Researcher: The target is a bacterial protein with a polymerase nucleotidyl transferase domain. Its sequence: MGLPAFNADGDLPPGVYLVTLADALARFGRGSAQRQVVAGRLARIHGLAASTGRLARFVVFGSFVTAKPDPRDVDVVLLMDDGFDVTATADDVAAVFDHAEADARLGASVFWATRSGAFGGEQAMIEYWQTRRDGRLRGILEIVPEQS

The starting antibody Fv: VH: QVQLVQSGAEVKKPGASVKVSCKASGYTFIFFVFSWVRQAPGQGIEWMGWIYYNFGSANYAQKVQGRVTMTTDRSTSTAYMDLRSLRSDDTAVYYCARISVFQGLWSDDDDGGDVWGQGTTVTVSS VL: DVVMTQSPLSLPVTLGQPASISCRSSQSRVSGNSYLYLNWFQQRPGQSPRRLIYKISNRASGVPDRFSGSGSGTDFTLKISRVEAEDVGFYYCMQRTQDSMTFGGGTKVEIK

What is the site like?

Modeller: It is rich in aromatics: a strand carrying F111 and W112, a loop around F119, and a helix bearing Y128 and W129. Target residues have no prefix, while H: and L: mark the antibody's heavy and light chains, each numbered sequentially. Every structure and outcome here is computed, not measured.

Researcher: Each round mutates the parent, the best design so far. Does L:Q98→L gain or lose affinity?

Modeller: It is predicted to lose a great deal. In CDR-L3, L:Q98 hydrogen-bonds to the R115 backbone, pairs its own backbone with G120, and lies against A118 and G121. The variant has no reliable pose, but leucine cannot make a side-chain hydrogen bond, which may explain the loss.

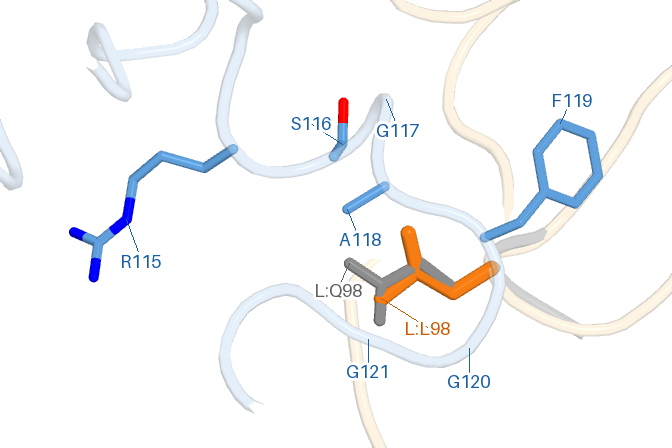
L:Q98→L on the parent's pose near R115 and G120, with the old side chain gray, the new one orange and target residues blue. Throughout, dashed lines are the polar contacts of just the one model drawn; the discussion ignores those that don't recur across predictions.

Researcher: Should the combination of H:N54→Y, H:F55→L and L:Y35→N be avoided?

Modeller: On this parent, yes: predicted binding drops sharply. In CDR-H2, H:N54 grazes T131 and H:F55 rests on Y128, while L:Y35 in CDR-L1 meets S116. The variant finds no dependable placement, and no single mutation can be blamed.

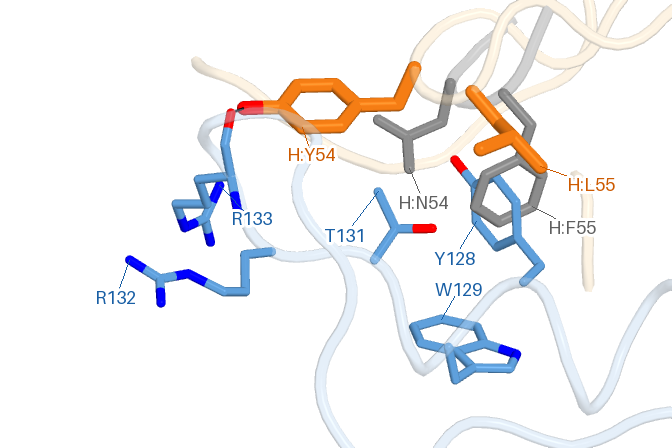
H:N54→Y and H:F55→L near Y128, W129 and T131.

Researcher: Is H:N54→Y with H:F55→L and H:Q103→E an improvement?

Modeller: No, it is modelled as a long step backward, again without a trustworthy pose. H:Q103 in CDR-H3 holds W112 through packing and backbone hydrogen bonds. Both triple variants share the CDR-H2 pair, so that pair may fit poorly in this setting.

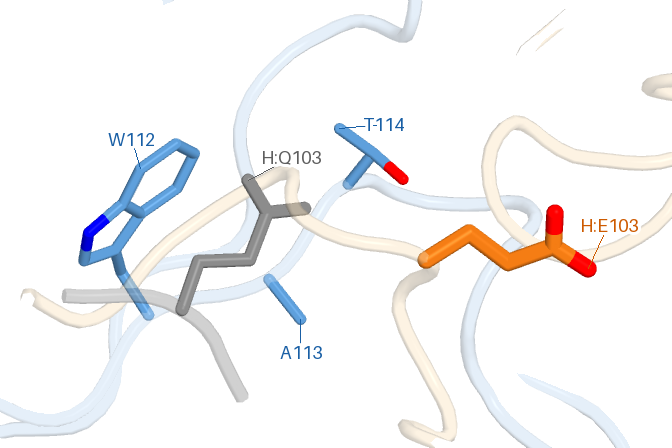
H:Q103→E on the parent's pose beside W112, A113 and T114.

Researcher: Good or bad for binding: H:Y52→L, H:Q103→E and L:Y35→N?

Modeller: Good, by prediction, and this becomes the parent. H:L52 in CDR-H2 keeps the tyrosine's contact with Y128 but gives up its packing and hydrogen bond at F119. H:E103 still lies against W112 and pairs with its backbone, which needs no amide side chain, though another hydrogen bond goes. L:N35 leaves S116, and H:W50 leaves G120. These losses don't explain the gain.

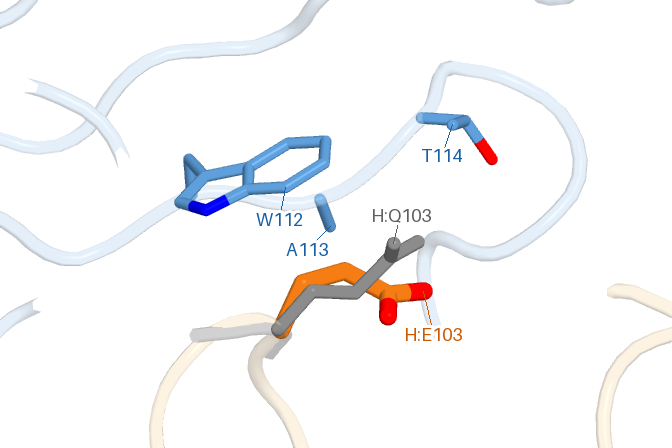
H:Q103→E beside W112, A113 and T114.

Researcher: Would H:F55→L with L:V30→P make the binder better?

Modeller: Probably yes; predicted binding improves, and both carry forward. H:F55 lies against E127 and Y128 in the parent, whereas leucine meets A124 and Y128, perhaps a better nonpolar match. H:V101 lets go of F119. Position L:30 in CDR-L1 has no lasting target contact either way, but proline could stiffen the loop, so the credit can't be assigned.

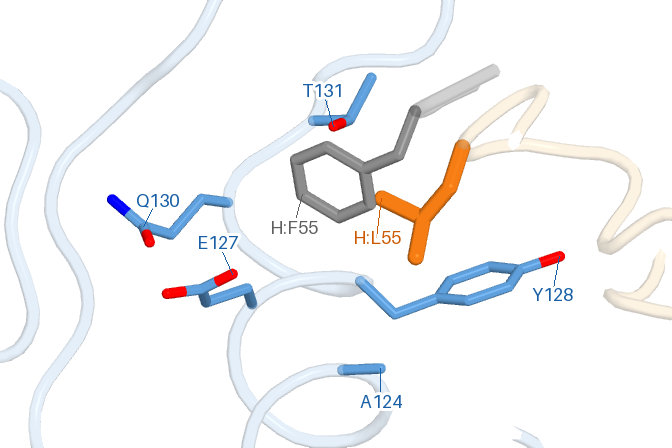
H:F55→L near A124, E127 and Y128.

Researcher: Would H:F31→I, H:N54→D and L:D99→Q together bind weaker or stronger?

Modeller: Much weaker is the prediction, with no convincing pose. H:F31 in CDR-H1 rests on W129, H:N54 now contacts Y128 and T131, and L:D99 in CDR-L3 makes no steady contact. Removing a ring or placing a charge beside the aromatic helix could each be costly.

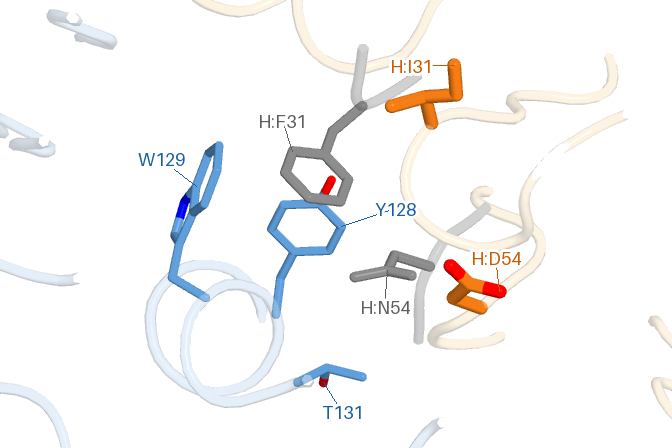
H:F31→I and H:N54→D near Y128, W129 and T131.

Researcher: Does the variant with H:E103→L, L:N33→D and L:R96→W gain or lose affinity?

Modeller: It loses heavily in the model and has no settled pose. H:E103 sits on W112, and L:N33 in CDR-L1 only brushes D82. L:R96 in CDR-L3 hydrogen-bonds to the G117 backbone and lies against F119. A rigid tryptophan may not reproduce that reach, and the new aspartate might repel D82.

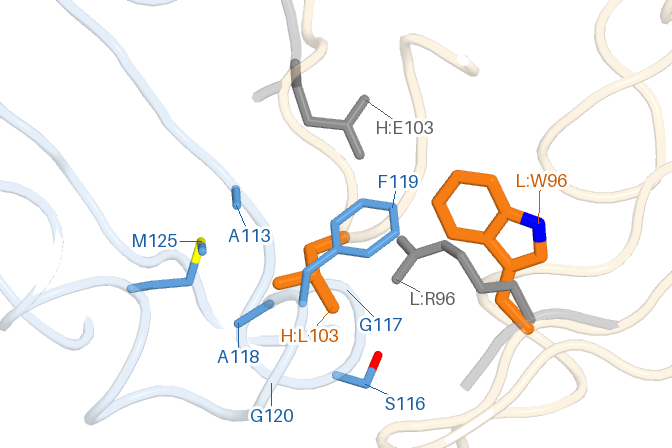
H:E103→L and L:R96→W on the parent's pose near A113, G117 and F119.

Researcher: Should H:L52→N with L:Y37→L be avoided?

Modeller: Yes, computed binding falls steeply. H:L52 packs against Y128, and L:Y37 in CDR-L1 hydrogen-bonds to T114 and touches G117. Neither replacement keeps a steady contact. L:R96 and L:Q98 also lose some packing, and H:V101 swaps M125 for F119. The likely cost is a greasy contact lost on one side and a hydroxyl on the other.

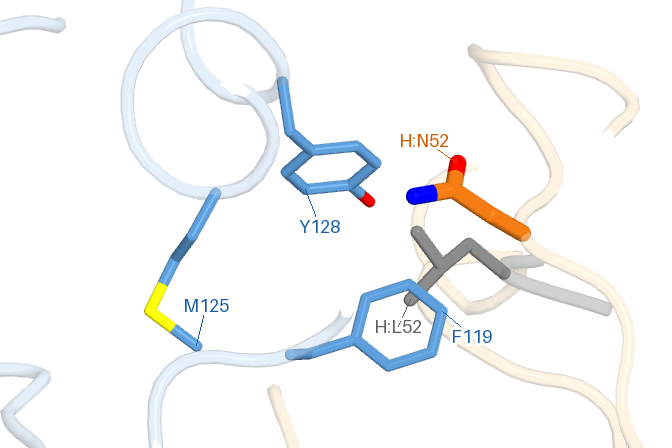
H:L52→N near F119, M125 and Y128.

Researcher: Is H:N54→H with L:Q98→Y an improvement?

Modeller: No, it is predicted to be far worse. The histidine keeps Y128 packing but loses the hydrogen bond there and the T131 contact. L:Y98 retains only the backbone pairing with G120. F119 gains contacts, but H:F31 leaves W129, H:F102 leaves V77, and framework residue H:R74 releases R133. As with leucine earlier, losing glutamine's bond to R115 may matter.

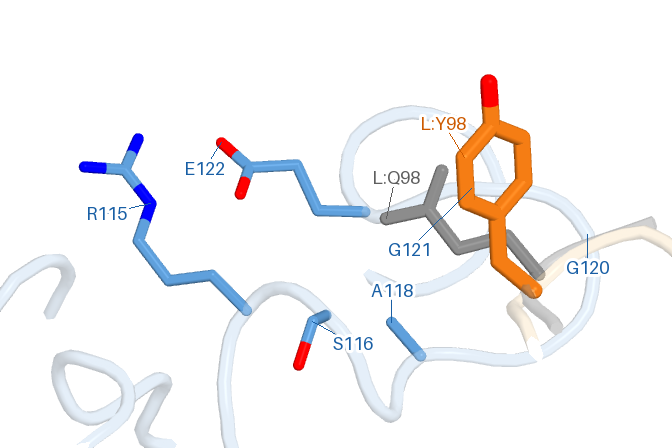
L:Q98→Y near R115, S116, G120 and G121.

Researcher: Good or bad for binding: L:L36→I?

Modeller: Neither; predicted binding is about level, so the parent stays. Neither isomer at this CDR-L1 position contacts the target consistently, so moving the branch point presumably changes little.

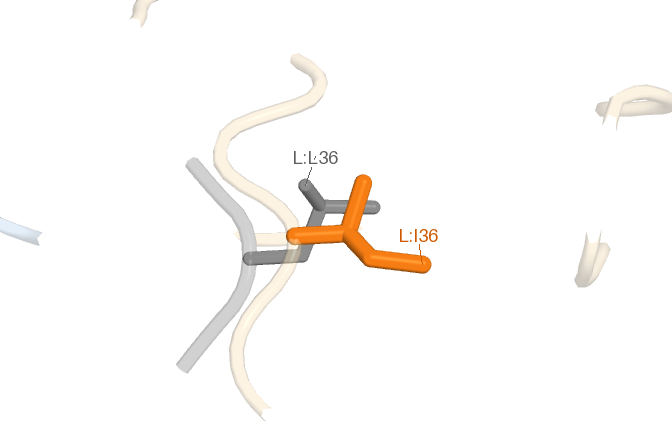
L:L36→I, with no target residue close enough to be drawn.

Researcher: Would H:F31→N, H:F102→L and L:N35→Y make the binder better?

Modeller: Probably not; it looks far worse in the model, with no credible pose. H:F102 in CDR-H3 nestles among V77, F111, W112, M125 and W129, and leucine may underfill that space. Asparagine at H:31 removes another ring from W129. L:N35→Y restores the starting residue where the parent has no lasting contact.

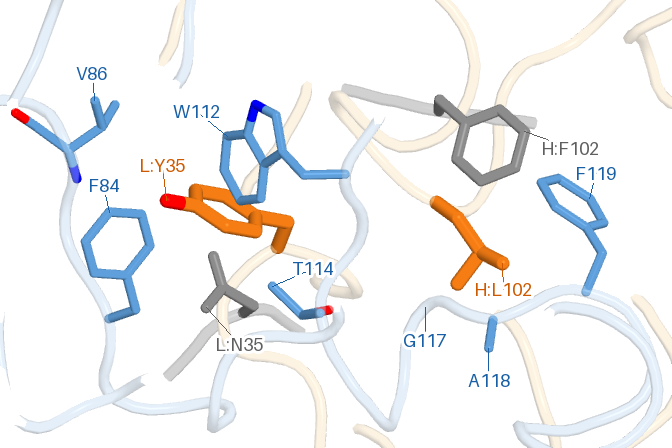
H:F102→L and L:N35→Y on the parent's pose near W112, T114 and F119.

Researcher: Would H:I30→E with H:F31→P bind weaker or stronger?

Modeller: Far weaker, most likely, according to the model. In CDR-H1, H:I30 has no steady contact and glutamate merely skims Y128. Proline meets Y128, where phenylalanine met W129. The pose shifts: L:M101 gains F119, but hydrogen bonds to H99, R115 and R133 disappear. Losing the ring, or reshaping the loop, may unseat the binder.

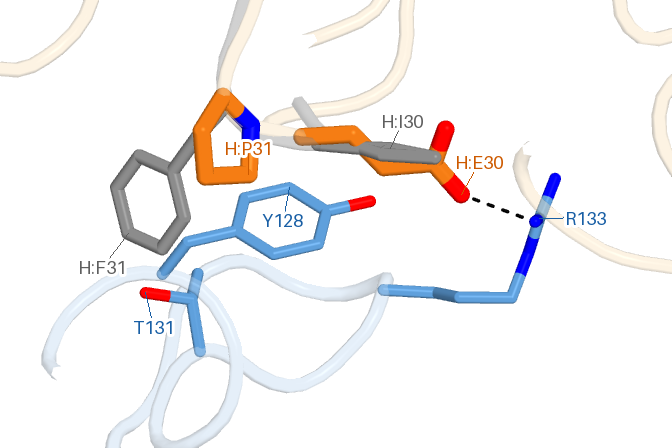
H:I30→E and H:F31→P near Y128, T131 and R133, with the old binder laid onto the new pose.

Researcher: Do H:F29→Y, H:F102→N and L:N35→P together gain or lose affinity?

Modeller: The predicted loss is large. H:Y29 in CDR-H1 leans more firmly on R133, and L:P35 stays clear of the target. H:N102, however, trades phenylalanine's hydrophobic cluster for a glancing touch on W112. The binder moves, breaking the H:E103 pairing with W112 and the H:R74 bond to R133. A small polar residue probably cannot anchor this spot.

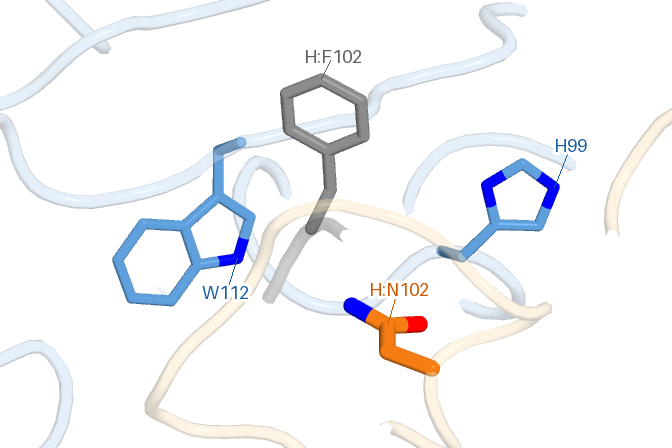
H:F102→N near H99 and W112, with the old binder laid onto the new pose.

Researcher: Should H:N54→Y on its own be avoided?

Modeller: No, it boosts predicted binding and becomes the parent. Tyrosine keeps packing on Y128, though the hydrogen bond there and the T131 contact go. H:I99 gains F119, H:E103 regains a hydrogen bond to W112, and L:L36 reaches D82, while contacts with R133, M125 and V77 are shed. A broad ring may suit Y128. Both earlier variants with this mutation still had H:Y52, so perhaps leucine there makes room, although the backgrounds differ elsewhere too.

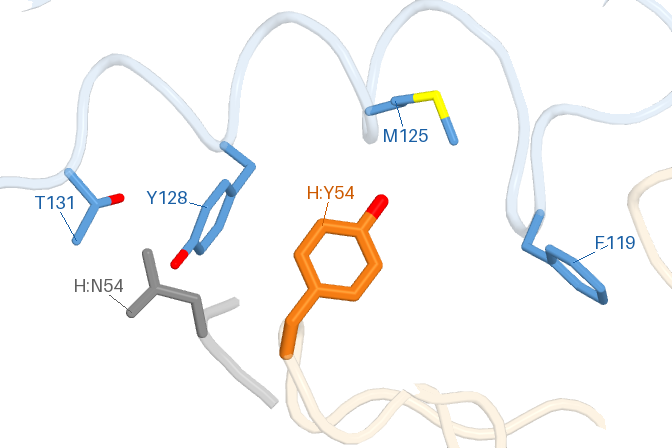
H:N54→Y near F119, M125, Y128 and T131.

Researcher: Which design is best overall?

Modeller: That one, predicted to bind far better than the start, with a confidently modelled interface. It carries H:Y52→L, H:N54→Y, H:F55→L, H:Q103→E, L:V30→P and L:Y35→N.

Its sequence: VH: QVQLVQSGAEVKKPGASVKVSCKASGYTFIFFVFSWVRQAPGQGIEWMGWILYYLGSANYAQKVQGRVTMTTDRSTSTAYMDLRSLRSDDTAVYYCARISVFEGLWSDDDDGGDVWGQGTTVTVSS VL: DVVMTQSPLSLPVTLGQPASISCRSSQSRPSGNSNLYLNWFQQRPGQSPRRLIYKISNRASGVPDRFSGSGSGTDFTLKISRVEAEDVGFYYCMQRTQDSMTFGGGTKVEIK

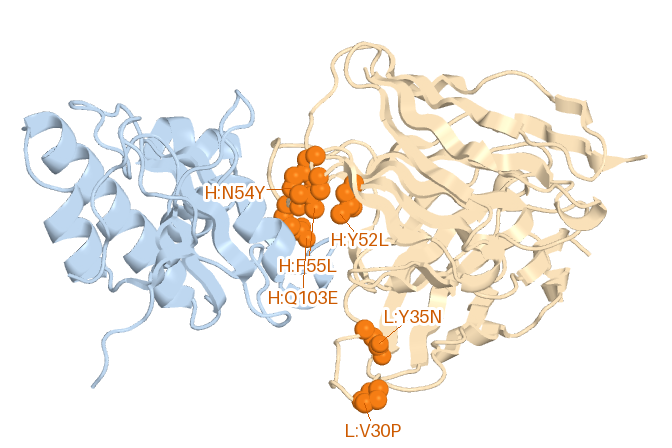
The final complex, with the target pale blue, the binder pale orange and side chains that differ from the start as orange spheres.

Researcher: What does this target want from a binder?

Modeller: The predictions favor aromatic rings at H:F102 and H:F31 against the F111 and W129 patch. They favor H:Y54 and H:L55 on Y128, with nonpolar H:V33, H:W50, H:L52 and H:I99 around F119. The backbones of H:E103 and H:G104 pair with W112 and H99. The light chain supplies hydrogen bonds: L:Y37 to T114, L:R96 to G117 and L:Q98 to R115.

They disfavor replacing those donors, shrinking the rings at H:31 and H:102, or making H:52 polar, although most of that evidence comes from combined mutations. They also caution against transplanting H:Y54 and H:L55 without the changes that accompany them here.